The target is a glutamine amidotransferase type-2 domain-containing protein from Pseudomonadota.

Target sequence: MCELFAMSARHPTTVSLSLEEFSRHGGLTGPHKDGWGIGWYEENDIRLVKERYPSASSACARFIQANPFSSSLVISHIRKATLGPVASRNCQPFVRELGGVWHCFAHNGDLPGIARDPRFRAEGFRPVGETDSEQAFCALMDALRPLWSSGPAPSLDKRTAVVSRFGAALRELGPANFLYCDGDALFAHADRRHQSDGSIRAPGMWRLARRCPAGGALAAEGLRIASDGGEQEVVLVASVPLTAEAWAPLAEGELLVARQGCVQDEPGPTSGPI

Starting minibinder: GKAMNYDELRAYVLNAGPDDAEKVVDALDAWMKDAAAKAGGDAAELAEIKDKAMDLFQLMMFLRNFYEDREDRRRRRR

The predicted pose of the binder on its target:
Amino acid sequence: MCELFAMSARHPTTVSLSLEEFSRHGGLTGPHKDGWGIGWYEENDIRLVKERYPSASSACARFIQANPFSSSLVISHIRKATLGPVASRNCQPFVRELGGVWHCFAHNGDLPGIARDPRFRAEGFRPVGETDSEQAFCALMDALRPLWSSGPAPSLDKRTAVVSRFGAALRELGPANFLYCDGDALFAHADRRHQSDGSIRAPGMWRLARRCPAGGALAAEGLRIASDGGEQEVVLVASVPLTAEAWAPLAEGELLVARQGCVQDEPGPTSGPI
Amino acid sequence: GKAMNYDELRAYVLNAGPDDAEKVVDALDAWMKDAAAKAGGDAAELAEIKDKAMDLFQLMMFLRNFYEDREDRRRRRR
Repeated sequence: MCELFAMSARHPTTVSLSLEEFSRHGGLTGPHKDGWGIGWYEENDIRLVKERYPSASSACARFIQANPFSSSLVISHIRKATLGPVASRNCQPFVRELGGVWHCFAHNGDLPGIARDPRFRAEGFRPVGETDSEQAFCALMDALRPLWSSGPAPSLDKRTAVVSRFGAALRELGPANFLYCDGDALFAHADRRHQSDGSIRAPGMWRLARRCPAGGALAAEGLRIASDGGEQEVVLVASVPLTAEAWAPLAEGELLVARQGCVQDEPGPTSGPI
Repeated sequence: GKAMNYDELRAYVLNAGPDDAEKVVDALDAWMKDAAAKAGGDAAELAEIKDKAMDLFQLMMFLRNFYEDREDRRRRRR
């Protein structure tokens, strides 16, 4: 079972992640055999650190934890026993350029048949690695490409409509828990997952929206988010609750959209090609 | 011992082997501590120190992944 985490914040904020503690919240108590990755935006760029080795014994993971970064948009993924070889190219998140910005994606679940499904055949974006998750991301990027190819930056409503249709189509193949960022908005599409009792059901992700007073911090085992100054707004999304606060479960097929630390209204479903 | 200057640290990272990640991280931490002490609380200098350390950390990650990919290909070519 893989673990997902994302944050959207109003202002850049200091973030410290312990991937070991994060995986423990998800019930991953054995040695982790597969890799991890963290992507965070810094203005017009994205930093991506990923490694095919387990985070628990990684000097690199300890360095990131000990040296908190500052960002308003973060995606993290812990990979465990999935399709594809254990290699850096198969660690998530994945990134691609479109419209002069970096796009970032991470997914949990198996998507059988995706490589043969015409709905997810991408022409402008091709996988580098072997995972079904990367194939899904390439298809999403191809579906978004018309929006980013003409004139002004696409509206949030148009982007949301594409992501919503993509998520609906993906759920027909398998569990579609994914996080996607385009440098502006965080999209979290939730679905069913393997639960600790062995059943496969929602929630696949949980959310927390918080206003933090000036100088305040959110802290839990493995996660610390601290304001550097004024009042801060933060939306967190994770595969399981990471703090004792009142995290809300996301429903099967629910798409959450957040910008600048605030949950946005979700447009209704639309029909059309992915 | 004495912390390396930035150019020495960069050379150390470039010459580190794939098993040297902990030593490289230790050297980065030592350099950051020394540089931060010299910065005297200047926020712009502290941010630059962090950016420079992150740049070298990413160089180490790139080199390590490169060596690991080469080993994987070599093992598969028997």

All structures here are computed, and each change in binding reflects how a prediction model rates that variant's interface, not a measurement.

## Step 1: M54Q

What does M54Q do in the binder's third helix, when the starting design has no reliable placement on the target? The swap is computed to be unfavorable. The placement remains uncertain, so contacts cannot say why.

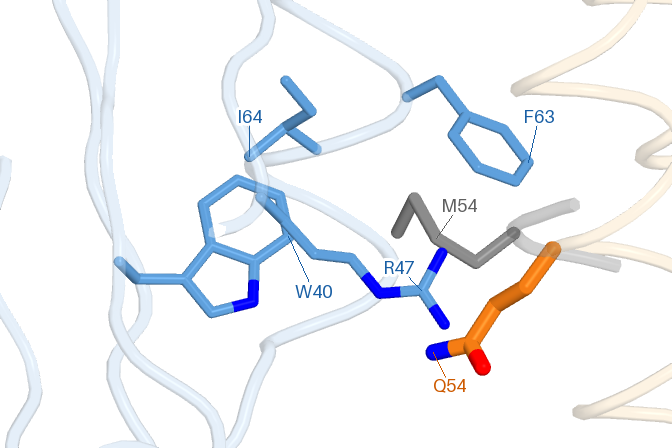
M54Q near target W40, R47, F63 and I64, with the old side chain gray, the new one orange and target residues blue. Only one of the repeated predictions is pictured each time, with dashes for its possible hydrogen bonds; the text counts only contacts that most of the models share.

## Step 2: K50W

Binder K50, on the same helix, has no dependable contacts either. How does K50W compare? Predicted affinity is higher, and this design becomes the parent, the base for further swaps. W50 lies against target W40, P68 and F69 and hydrogen-bonds to the backbone of N67 and P68. Its broad ring probably anchors the binder on this nonpolar patch.

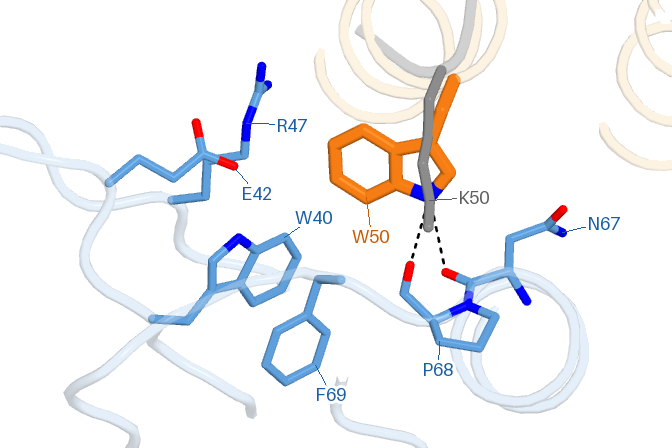
K50W with target W40, E42, R47, N67, P68 and F69.

## Step 3: A21Q

In the second helix, binder A21 just grazes target C60. Is there room for A21Q? The swap is predicted to destabilize the complex severely, and the binder loses its defined placement. Glutamine may be too long for this spot.

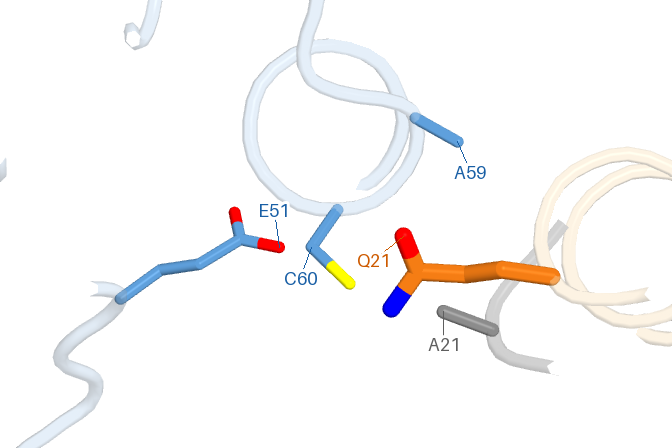
A21Q with target E51, A59 and C60.

## Step 4: D29V

Binder D29 rests against target F63. Does D29V suit an aromatic neighbor? Predicted affinity is much lower, with no trustworthy binding geometry. Although valine is nonpolar, its branching near the backbone may fit this helical position poorly.

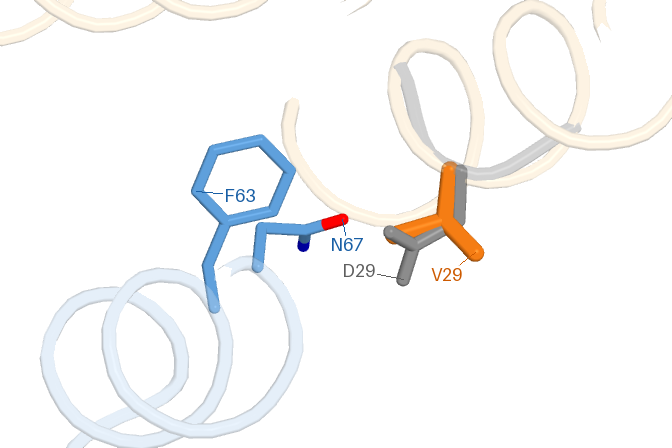
D29V laid onto the parent's pose, with target F63 and N67.

## Step 5: D55Q

Binder D55 forms a salt bridge with target R47. What happens when D55Q removes the charge? Predicted affinity hardly moves, and the parent stays. Q55 makes no lasting contact, but a bridge appears between binder D72 and target R52, perhaps compensating.

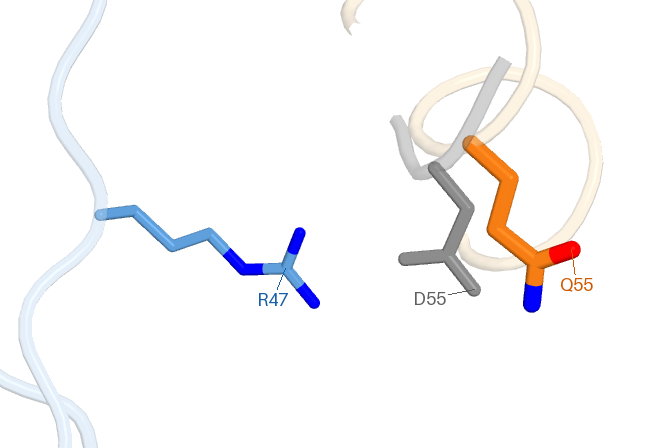
D55Q with target R47.

## Step 6: D51L + M54E

Binder D51 brushes target R47, while M54 nestles among target W40, R47 and I64. How does D51L + M54E fare? The pair is computed to be strongly unfavorable, and the docking becomes uncertain. Burying a charge at 54 could be costly, though L51 may share the blame.

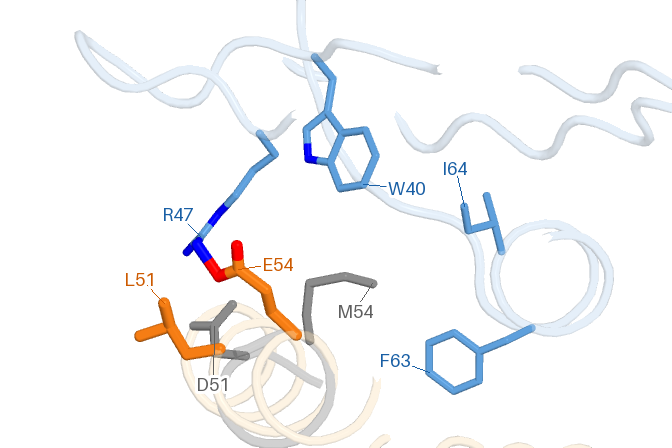
D51L + M54E with target W40, R47, F63 and I64.

## Step 7: F57H

Binder F57 sits against target V49, C60, F63 and I64. Can another ring, through F57H, do the same job? Predicted affinity falls sharply, and no clear placement survives. Histidine is probably too small and polar for this hydrophobic cluster.

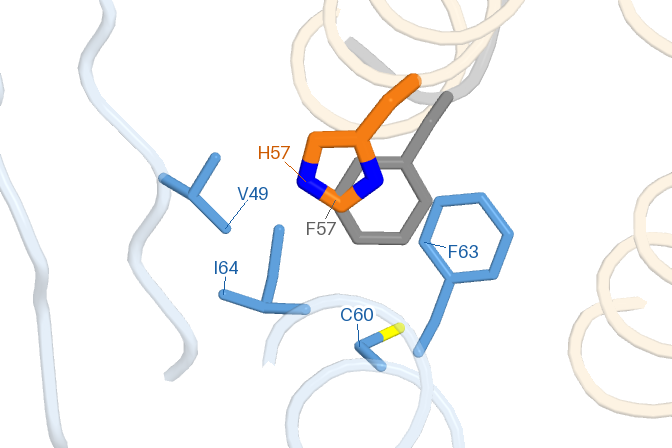
F57H laid onto the parent's pose, with target V49, C60, F63 and I64.

## Step 8: D26E + D69E

Binder D26 has no steady partner, and D69 scarcely reaches target R89. What comes of lengthening both with D26E + D69E? The pair is predicted to stabilize the complex and becomes the parent. E26 remains free, while E69 lies along R89 in a salt bridge, and binder D72 pairs with target R52. The longer reach at 69 is a plausible cause, but neither swap is tested alone.

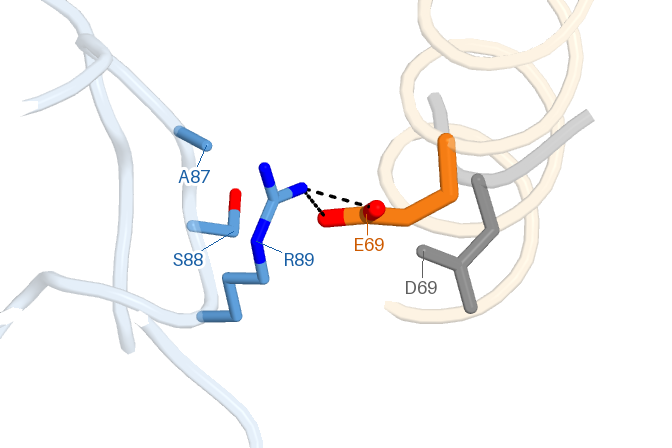
D69E with target A87, S88 and R89.

## Step 9: E22A + M54E

Binder E22 leans on target A59, and M54 still meets target W40, R47 and I64. What about E22A + M54E? Predicted affinity is far lower, with no settled pose. M54E recurs from step 6, which casts suspicion on the charge, although both times it has a companion.

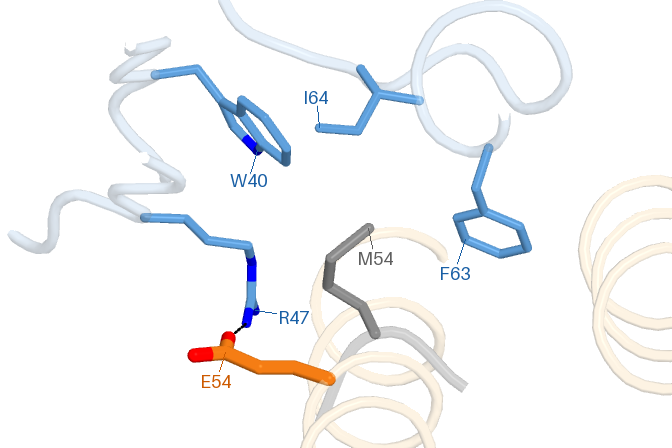
M54E with target W40, R47, F63 and I64.

## Step 10: M60Y

Binder M60 makes only glancing contact with target C60. Does M60Y matter? It is computed to be favorable and joins the parent. Y60 has no steady target contact, though binder E22 gains a salt bridge with target R62. Any benefit seems indirect, and the contacts leave its mechanism open.

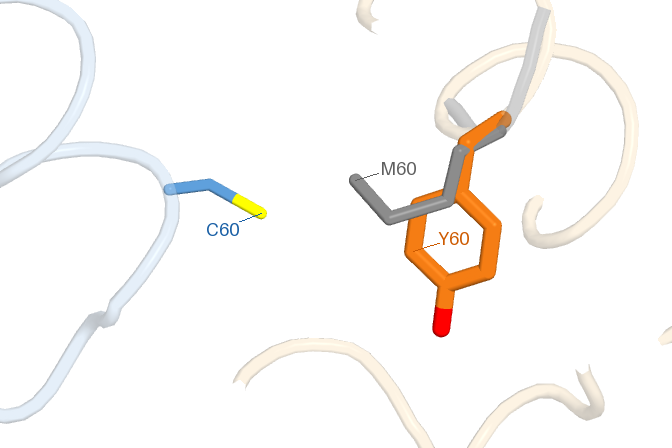
M60Y with target C60.

## Step 11: M32Q + Q58V

Binder M32 touches target F63 and N67. Binder Q58 lies against target R47 and V49, hydrogen-bonding to R47 and the L48 backbone. Where does M32Q + Q58V lead? The pair is computed to be about neutral and is not kept.

Q32 hydrogen-bonds to N67, and V58 meets target W40, R47 and V49. Binder M54 and M61 gain packing with target N67 and W36 respectively, while D29 leaves F63 and W50 loses R47 and its bond to N67. These changes may cancel.

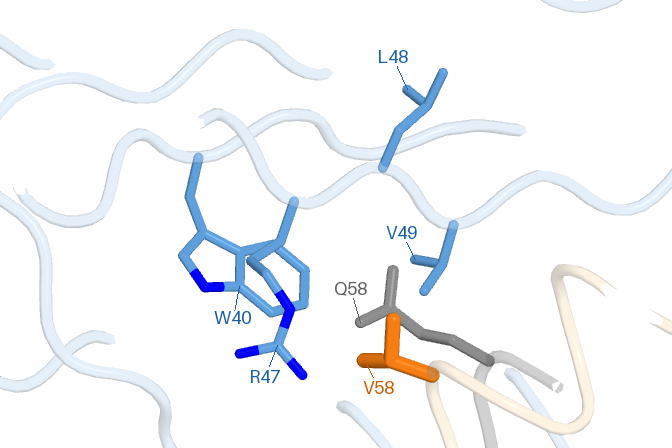
Q58V with target W40, R47, L48 and V49.

## Step 12: F57T + E69K

Binder F57 covers the cluster around target V49 and F63, and E69 pairs with target R89. What follows from F57T + E69K? The swaps are predicted to destabilize the complex greatly, leaving its arrangement unresolved. Either could be responsible: threonine covers less surface, and lysine would repel R89.

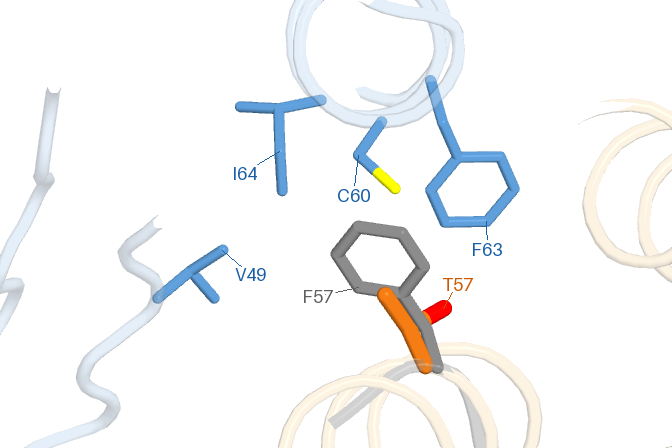
F57T laid onto the parent's pose, with target V49, C60, F63 and I64.

## Step 13: Y12F

Binder Y12, in the first helix, has no steady target contact. Does dropping its hydroxyl with Y12F register? Predicted affinity is lower. F12 also stays clear of the target. Binder E69 gains hydrogen bonds to the backbone of target S88 and R89, and W50 loses target R47, but these shifts offer no clear explanation.

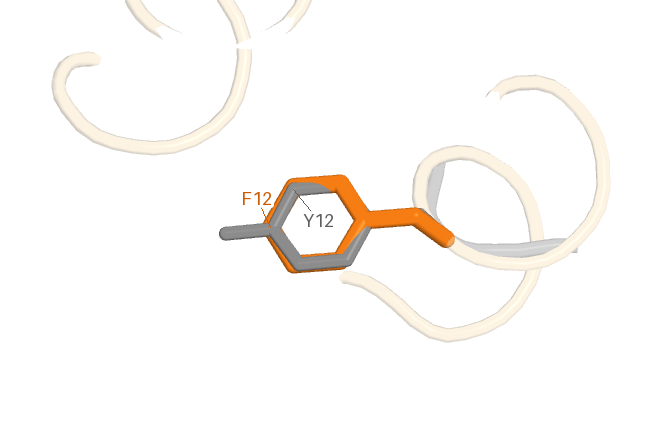
Y12F, with no target residue close enough to draw.

## Step 14: A36G

Binder A36, in the second helix, also lacks a target partner. What does A36G change? Predicted affinity is essentially the same, and the parent stands. G36 gains no contact, and binder W50 slips off target R47, suggesting that this particular contact matters little.

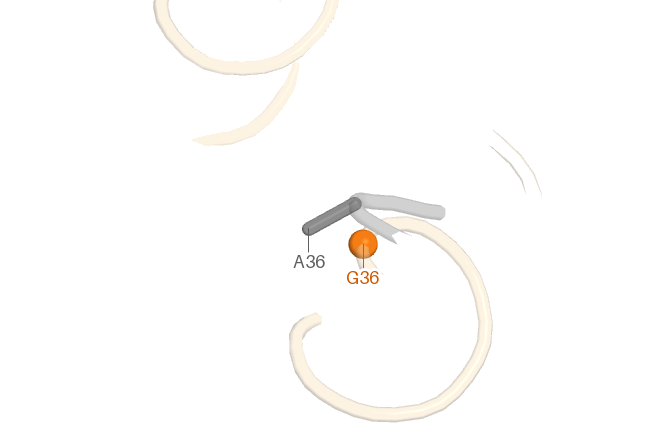
A36G, with no target residue close enough to draw.

## Step 15: D29N + Q58V

Binder D29 rests on target F63, and Q58 contacts target R47, L48 and V49. How does D29N + Q58V turn out? The pair is computed to be favorable and is carried forward.

N29 stays on F63, while V58 only skims target W40, R47, L48 and V49. Binder M61 reaches target W36, N65 hydrogen-bonds to the target K50 backbone, and E69 to target S88. Binder D51 no longer crowds the like charge of target E42, though the E22–R62 bridge and W50–R47 contact go.

Unlike valine, asparagine keeps aspartate's shape while shedding its charge, which may suit F63. Still, neither swap can be credited alone.

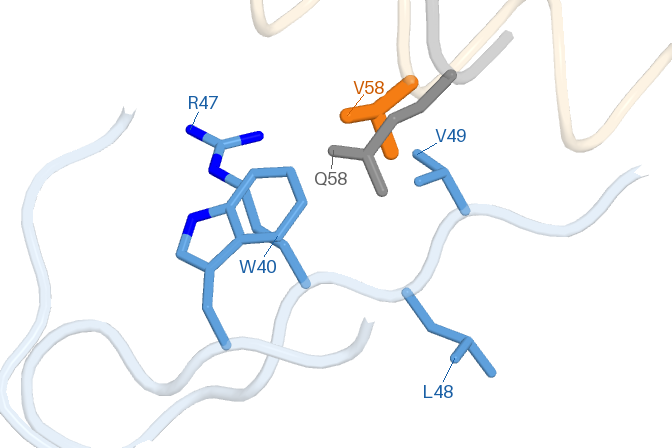
Q58V with target W40, R47, L48 and V49.

## Step 16: V25I

Binder V25 sits on target A59 and F63. What does the extra carbon of V25I do? It leaves predicted affinity about level and is not adopted. I25 also reaches target C60, but binder W50 loses its bond to the target N67 backbone, possibly offsetting the gain.

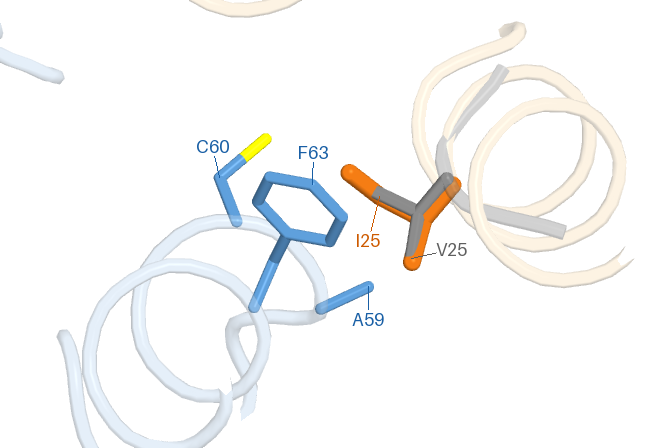
V25I with target A59, C60 and F63.

## Step 17: A43Q + R76G

Binder A43 has no steady partner, and R76 lies near the like-charged target R89. What is the effect of A43Q + R76G? The pair is computed to be roughly neutral, so the parent remains. Neither new residue holds a target contact, and the repulsion removed was probably minor.

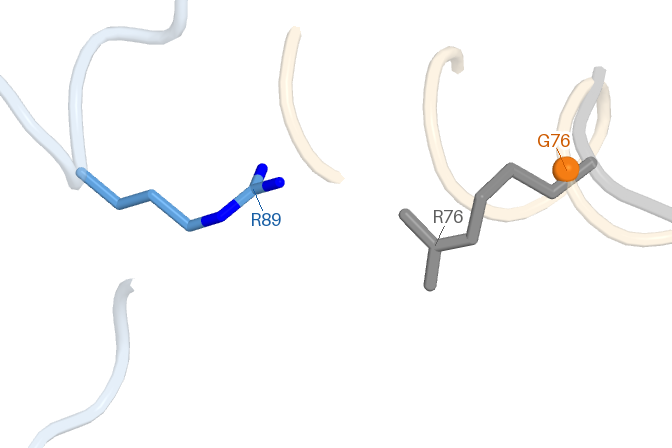
R76G with target R89.

## What the target wants

The best design comes from step 15 and carries D26E + D29N + K50W + Q58V + M60Y + D69E. Its modelled interface is confident, and its predicted affinity is far higher than the start's.

Final sequence: GKAMNYDELRAYVLNAGPDDAEKVVEALNAWMKDAAAKAGGDAAELAEIWDKAMDLFVLYMFLRNFYEEREDRRRRRR

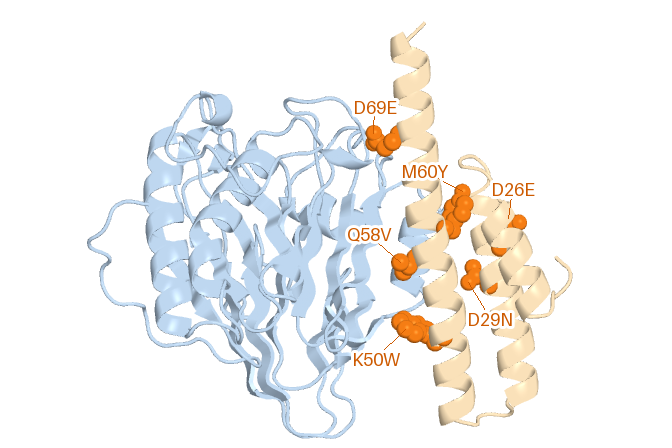
The final complex, with the target pale blue, the binder pale orange and side chains that differ from the start as orange spheres.

The predictions favor a hydrophobic center. That means tryptophan at binder position 50 against target P68 and F69, methionine at 54 against W40, and phenylalanine at 57 against V49, C60, F63 and I64, with binder M61 reaching target W36. From the second helix, binder V25, L28, N29 and M32 surround target F63.

Around this center, the predictions favor complementary charges. Binder E69 pairs with target R89, E68 and D72 with R52, and R64 with E51. Binder D55 also pairs with target R47, but appears replaceable. Tyrosine is preferred at binder positions 12 and 60, for reasons the contacts do not settle.

The predictions argue against polar residues at binder positions 54 and 57, glutamine at 21 and valine at 29. A positive charge at 69 is suspect too, though it is only tried alongside another swap.